The target is [ribosomal protein bS18]-alanine N-acetyltransferase from Desulfobacter sp.

Target sequence: MSNDNARNYAVRHHSPAKSKDIIGYICYRVFSDKMHILKVAVALEWRGKGIASWLINACLKRTVKIGVGAAFLEVRCSSISAVKLYLKLGFDIVEKRKNYYLNPKEDASVMTRTLKEES

Starting nanobody (VHH), numbered sequentially along the chain: DVQLVESGGGLVNPGGSLRLSCAASGRTISTSSMGWFRQAPGKEREFVVAINGGGLYIDAVSLEGRFTISRDNAKNTVYLQINSLRPEDTAVYYCASGVSRDPGGPLDDFDADYWGQGTLVTVSS

Predicted structure:
Amino acid sequence: MSNDNARNYAVRHHSPAKSKDIIGYICYRVFSDKMHILKVAVALEWRGKGIASWLINACLKRTVKIGVGAAFLEVRCSSISAVKLYLKLGFDIVEKRKNYYLNPKEDASVMTRTLKEES
Amino acid sequence: DVQLVESGGGLVNPGGSLRLSCAASGRTISTSSMGWFRQAPGKEREFVVAINGGGLYIDAVSLEGRFTISRDNAKNTVYLQINSLRPEDTAVYYCASGVSRDPGGPLDDFDADYWGQGTLVTVSS
Repeated sequence: MSNDNARNYAVRHHSPAKSKDIIGYICYRVFSDKMHILKVAVALEWRGKGIASWLINACLKRTVKIGVGAAFLEVRCSSISAVKLYLKLGFDIVEKRKNYYLNPKEDASVMTRTLKEES
Repeated sequence: DVQLVESGGGLVNPGGSLRLSCAASGRTISTSSMGWFRQAPGKEREFVVAINGGGLYIDAVSLEGRFTISRDNAKNTVYLQINSLRPEDTAVYYCASGVSRDPGGPLDDFDADYWGQGTLVTVSS
């Protein structure tokens, strides 16, 4: 079953003939005062262009405006580029969860960021 | 002075289509993030679609691709094409423009600093 509270946003290339082409995607949910980022993906040919950062930042700013105080996520410990991305975005590693991932088995880094509304 | 003026709202039948316009003045939209939001009676304002200065756009997947943003740089105008209209699409639709710290780049923010007055779309039942 899909998560009923999930928010899904797609990044597309502006093309009249190919409006279905998805180049990036984010899925997250909000519960209590926290944002849980569930998935971020960018098509291979579009990687390295700042699209993931742009998408994550846009969603963080929107959730701050509705009163969300923190964001968190899990990422494979071996996903060095993803960990570096989240560190640059102000997340900190706060926990490891042993054998969180399967196929293959791997620990997760749990990363969090405190969110504050700017005035 | 940045001003955004929406037009094109009105009463439409279910299943129909409507194109909203947002004429901008006081800034060039080709280098800005532009977006559309809507607010139904008694509900919080919600995001519909946005386009950044680099030509990429974001939509909510739950809207099933029925909402398409486009822009005409020569007219400094953005459009919202709404297809397959449903009664739940009844809302005031707002055009919004963000102030970009990196204009035209993929790092443009969705943060909307300027808003139009809104245009009412009513879908009859």

All structures and binding effects here are predictions from modeled interfaces, not measurements.

## Round 1: Positions 58, 106 and 109

Together, the binder mutations Ile58→Ser, Pro106→Asn and Asp109→His are predicted to reduce affinity. In the starting binder, Ile58 of CDR2 rests against the target's Tyr9, Val11, Trp54 and Leu55. In CDR3, Pro106 grazes target Lys49 and Trp54, and Asp109 forms a salt bridge with target Lys61.

The variant cannot be placed reliably on the target. Losing a hydrophobic side chain and a negative charge could both hurt, but their effects cannot be separated. The starting design remains the running best.

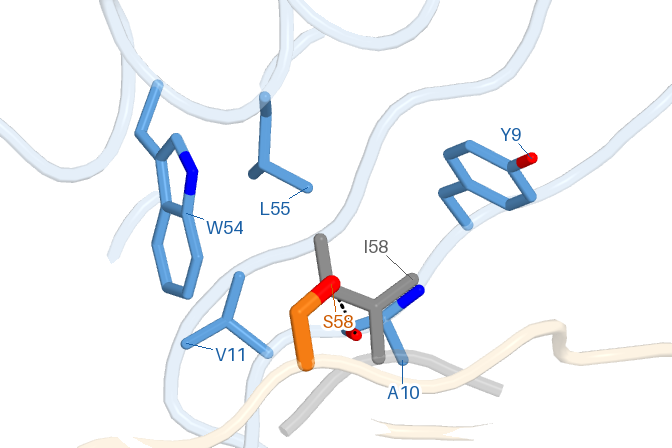
Ile58→Ser, with the old side chain in gray, the new one in orange, and target Tyr9, Ala10, Val11, Trp54 and Leu55 in blue. In every panel, a dashed line is a polar contact in that particular model; some don't hold up in repeat predictions, and the text doesn't count them.

## Round 2: Position 59

If Asp59→Glu is engineered into this binder, the target is expected to find it an essentially unchanged partner. Either CDR2 residue makes a backbone hydrogen bond with target Ala10 and lies against target Arg12 in a salt bridge. The flexible arginine probably accommodates the extra methylene. Asp59 stays.

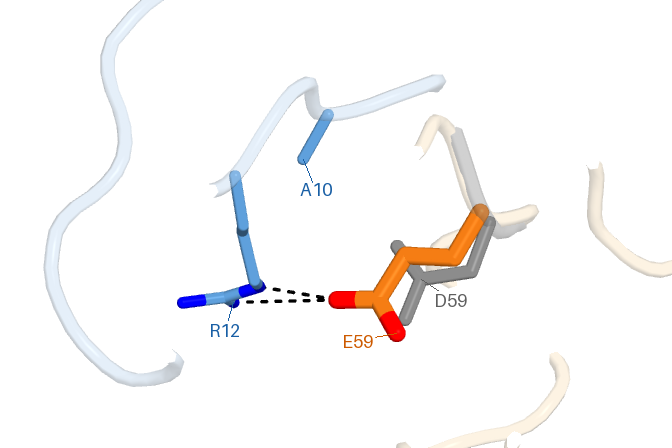
Asp59→Glu beside target Ala10 and Arg12.

## Round 3: Positions 104 to 106

For the binder in complex with the target, Gly104→Tyr, Gly105→Tyr and Pro106→Phe together make a predicted affinity-enhancing change. Neither CDR3 glycine has a stable contact, and the proline only brushes the surface. Now Tyr104 leans on target Lys49, and Tyr105 skims target Trp54. Phe106 packs against target Val11 and Trp54, with its backbone hydrogen-bonded to the latter. Framework Val61 also picks up target Tyr25.

The rings plausibly cover nonpolar surface that the smaller residues leave open, though no single mutation can take the credit. All three enter the running best.

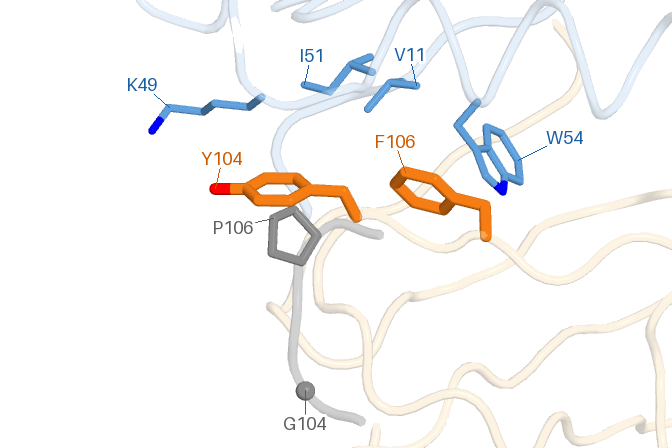
Pro106→Phe and Gly104→Tyr near target Val11, Lys49, Ile51 and Trp54, with the old binder laid onto the new pose.

## Round 4: Position 110

Phe110→Met roughly matches the running best in predicted binding. The CDR3 phenylalanine spans the target's helical Lys61, Arg62 and Lys65, whereas methionine reaches only Lys61. Elsewhere, binder Tyr57 and Thr68 gain contacts with target Lys20, binder Tyr104 hydrogen-bonds to target Lys49, and binder Val61 leaves target Tyr25. These gains and losses may cancel. Phe110 is kept.

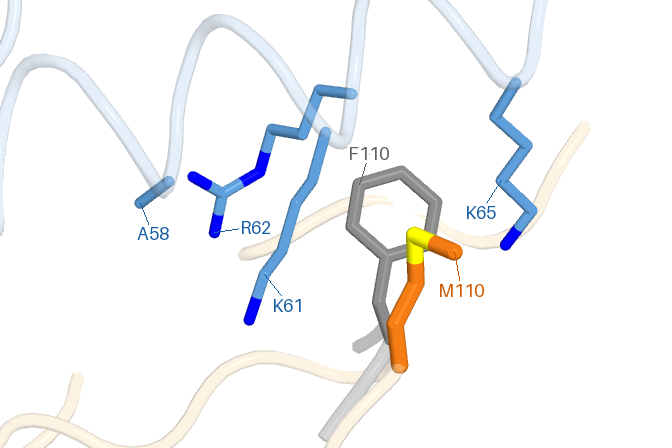
Phe110→Met alongside target Ala58, Lys61, Arg62 and Lys65.

## Round 5: Position 56

Modeling suggests that Leu56→Ile, versus the running best, greatly loosens binding. Leu56 in CDR2 nestles against target Val11 and Trp46, while the variant has no dependable bound arrangement. Isoleucine is equally large and also hydrophobic, so shape is the likely issue: it branches at the beta carbon, next to the backbone, and leucine branches one carbon farther out. Leu56 stays.

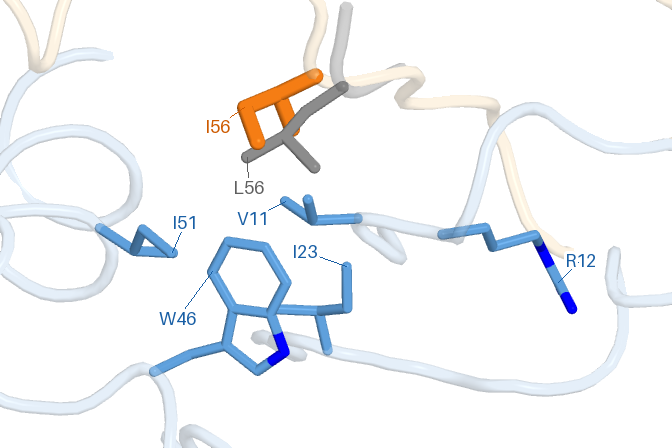
Leu56→Ile laid onto the earlier design's pose, among target Val11, Arg12, Ile23, Trp46 and Ile51.

## Round 6: Position 106

The prediction for Phe106→Tyr: strongly affinity-reducing. The binder's Phe106 sits on target Val11 and Trp54, and with tyrosine the model finds no convincing complex. The only addition is a hydroxyl at the ring tip, which may lack room or a hydrogen-bond partner on this nonpolar patch. Phe106 is retained.

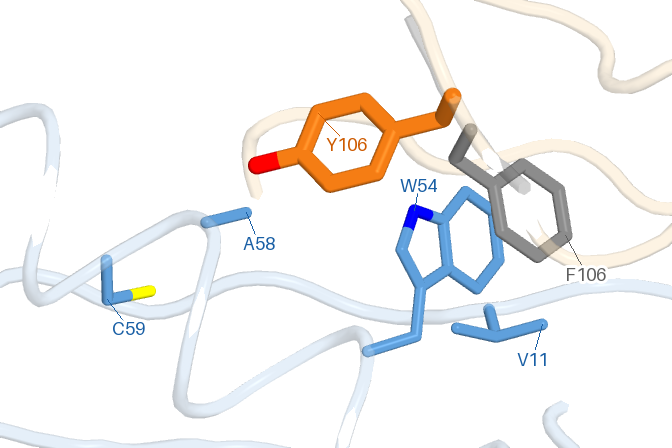
Phe106→Tyr with target Val11, Trp54, Ala58 and Cys59.

## Round 7: Position 57

With Tyr57→Thr built in, the binder is predicted to be a tighter partner. The CDR2 tyrosine lies across target Arg12, His13 and His14. Threonine keeps the backbone hydrogen bond with Arg12 but packs only against His14, and binder Val61 loses its contact with target Tyr25.

These reduced contacts do not explain the gain. One possibility is that threonine, which favors extended backbones, steadies the pairing with the target's strand. Thr57 joins the running best.

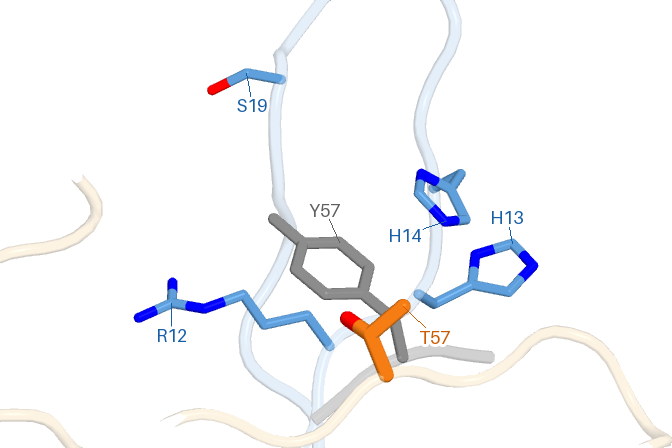
Tyr57→Thr near target Arg12, His13, His14 and Ser19.

## Round 8: Position 57

In the complex, Thr57→His is computed to be an affinity-reducing change. Histidine preserves the backbone pairing with target Arg12 and the contact with target His14. It adds packing against target His13 and hydrogen bonds to the backbone of Arg12 and His13, while binder Asp111 gains a salt bridge with target Lys65.

However, binder Leu56 loses target His13 and Ile23, and binder Tyr104 loses target Lys49. The new polar contacts may not repay that lost packing. Thr57, which fares better than either ring, stays.

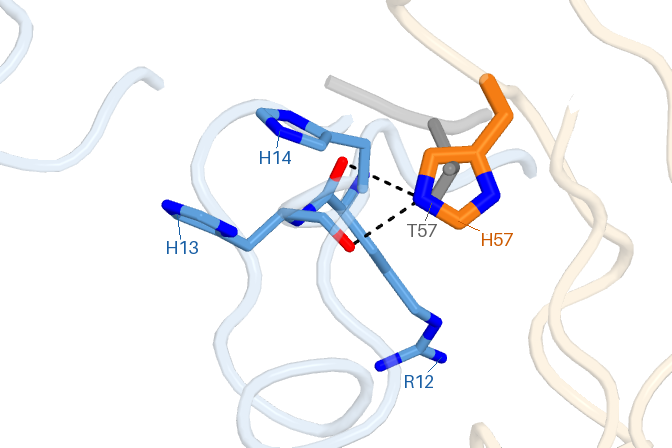
Thr57→His beside target Arg12, His13 and His14.

## Round 9: Position 56

Leu56→Val falls far short of the running best in predicted binding. In the current design, the binder's leucine touches target Val11, His13, Ile23, Trp46 and Ile51, a largely hydrophobic pocket. The valine variant yields no trustworthy placement. Being shorter and, like isoleucine, beta-branched, valine probably cannot fill the pocket in the same way. Leu56 is kept.

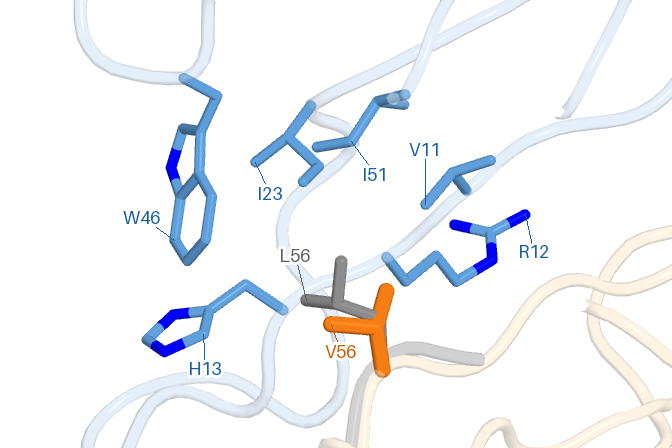
Leu56→Val laid onto the earlier design's pose, among target Val11, Arg12, His13, Ile23, Trp46 and Ile51.

## Round 10: Position 56

The model suggests that Leu56→Thr sharply loosens binding relative to the running best. Leucine's contacts in the same target pocket give way to an uncertain pose. Threonine has roughly valine's shape and adds a hydroxyl that is costly to bury, although the valine result suggests that shape alone could account for the loss. The binder keeps Leu56.

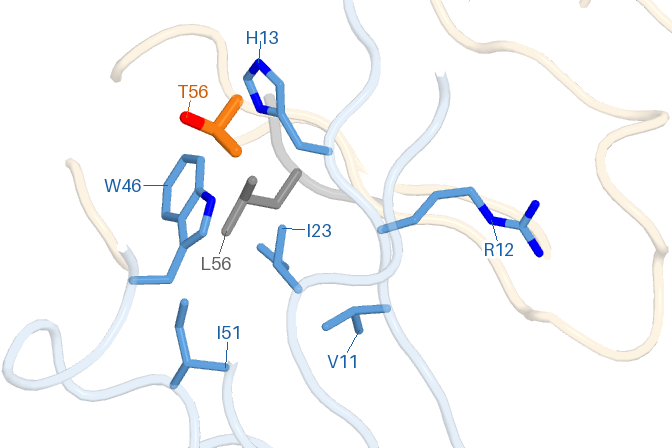
Leu56→Thr with target Val11, Arg12, His13, Ile23, Trp46 and Ile51.

## Round 11: Positions 56, 59 and 105

The computed verdict on Leu56→Thr, Asp59→Trp and Tyr105→Val together: strongly affinity-reducing. In the running best, Leu56 occupies its pocket, Asp59 pairs with the charge of target Arg12, and Tyr105 now rests on target Trp54. The variant's contacts cannot be assigned with confidence.

Tryptophan cannot keep the salt bridge, and valine offers less surface than tyrosine. Yet Leu56→Thr is very damaging alone, so this round says little about the other two mutations. None is carried forward.

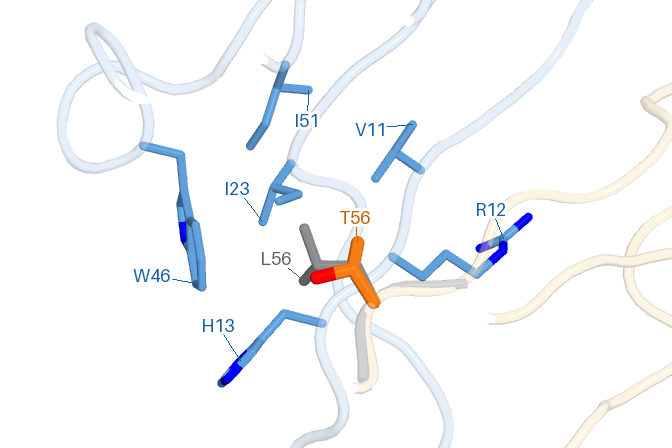
Leu56→Thr in the triple variant, laid onto the earlier design's pose, with target Val11, Arg12, His13, Ile23, Trp46 and Ile51.

## Round 12: Positions 56, 57 and 110

If Leu56→Val, Thr57→Val and Phe110→Ile are introduced together, the target is expected to find the binder a much looser partner. Besides the pocket leucine, the set replaces Thr57, which touches target His14, and Phe110, which here lies against target Arg62 and Lys65. No reliable complex emerges. Leu56→Val could explain the loss by itself, leaving the other effects unknown. The running best is unchanged.

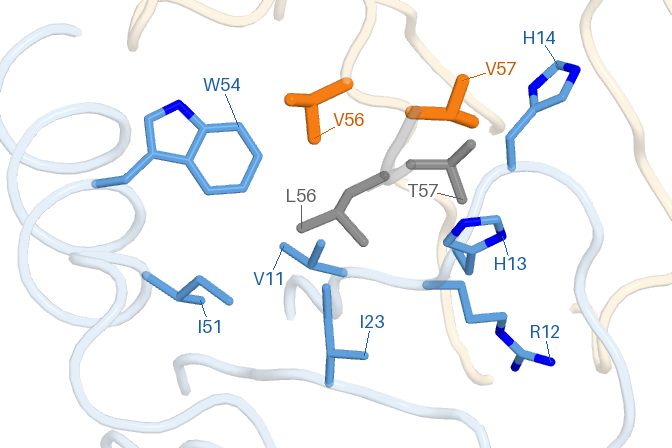
Leu56→Val and Thr57→Val among target Val11, Arg12, His13, His14, Ile23, Ile51 and Trp54.

## Round 13: Position 58

For the bound nanobody, Ile58→Val is a predicted affinity-enhancing change. Isoleucine contacts target Tyr9, Val11 and Trp54, and valine keeps the last two. Meanwhile, Asp108 in CDR3 gains a salt bridge with target Lys61.

Valine remains hydrophobic and beta-branched, and shedding one carbon may let the binder settle better against the target's helix. Val58 becomes part of the running best.

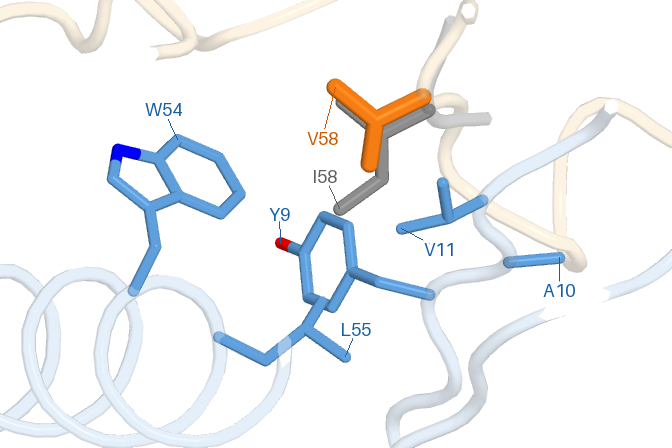
Ile58→Val near target Tyr9, Ala10, Val11, Trp54 and Leu55.

## Round 14: Position 109

Asp109→Glu outperforms the running best in computed binding. By this stage, the CDR3 aspartate forms its salt bridge with target Arg62. Glutamate preserves that bridge and also packs against the arginine, probably thanks to its longer reach. The same exchange makes no clear difference at binder position 59, where aspartate already has both kinds of contact. Glu109 is carried forward.

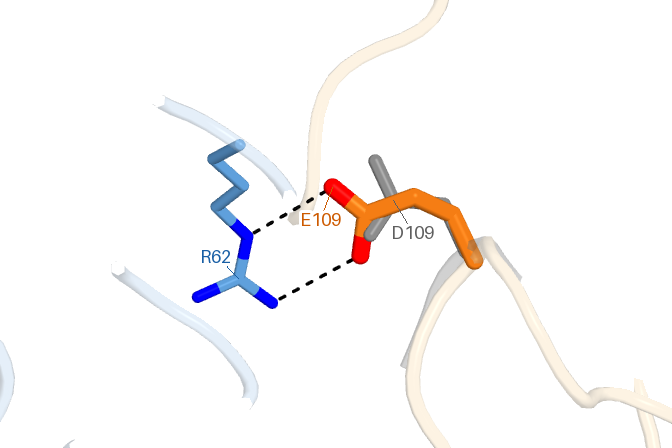
Asp109→Glu beside target Arg62.

## Round 15: Position 102

The modeled complex suggests that Asp102→Asn leaves binding about the same as in the running best. Neither side chain at this CDR3 position makes a lasting contact with the target, which may be why removing the charge matters little. Binder Leu56 trades a contact with target Val11 for one with Ile23. Asp102 stays.

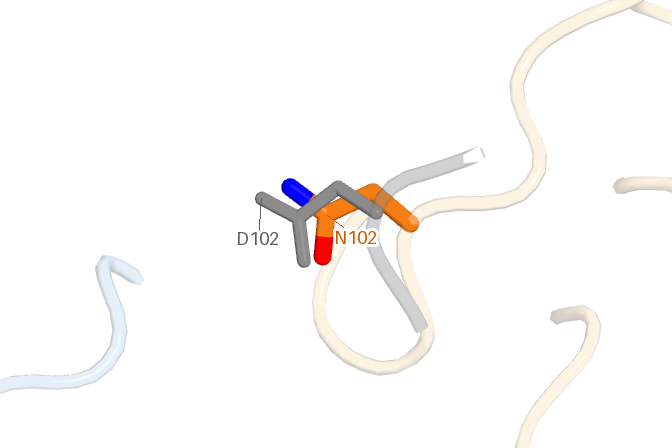
Asp102→Asn, with no target residue close enough to be drawn.

## The resulting design

The overall best design comes from round 14, and its predicted binding is far better than that of the start. It carries Tyr57→Thr, Ile58→Val, Gly104→Tyr, Gly105→Tyr, Pro106→Phe and Asp109→Glu, and its interface is modeled with confidence.

Final sequence: DVQLVESGGGLVNPGGSLRLSCAASGRTISTSSMGWFRQAPGKEREFVVAINGGGLTVDAVSLEGRFTISRDNAKNTVYLQINSLRPEDTAVYYCASGVSRDPYYFLDEFDADYWGQGTLVTVSS

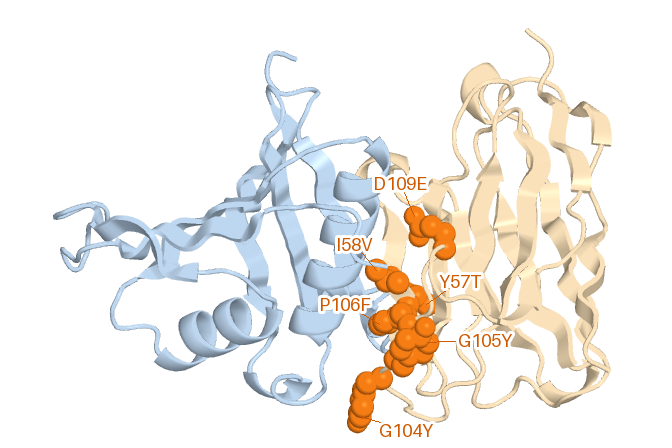
The whole final complex, with the target in pale blue, the binder in pale orange and the side chains that differ from the start as orange spheres.

The predictions favor a binder that pairs with the target's strand, with binder residues 57, 59 and 61 making backbone hydrogen bonds to target Arg12, Ala10 and Asn8, respectively. Along this stretch of the binder, they favor leucine at 56 for the pocket around target Val11, His13 and Trp46, threonine at 57, and a compact hydrophobic valine at 58. Either acidic residue at 59 suits target Arg12.

In CDR3, they favor the aromatic set Tyr104, Tyr105 and Phe106, with Tyr104 against target Trp46 and Lys49, and Phe106 against target Val11 and Trp54. The basic face of the target's helix is met by acids: binder Asp108, Glu109 and framework Glu44 pair with target Lys61, Arg62 and Lys65, respectively. Binder Phe110 lies across the same three residues, though methionine does about as well.

The main changes to avoid in the binder are beta-branched residues at 56 and tyrosine at 106, each of which carries a large predicted cost despite its modest chemical difference. Tyrosine and histidine at 57 are also disfavored, even though they touch more of the target than threonine does.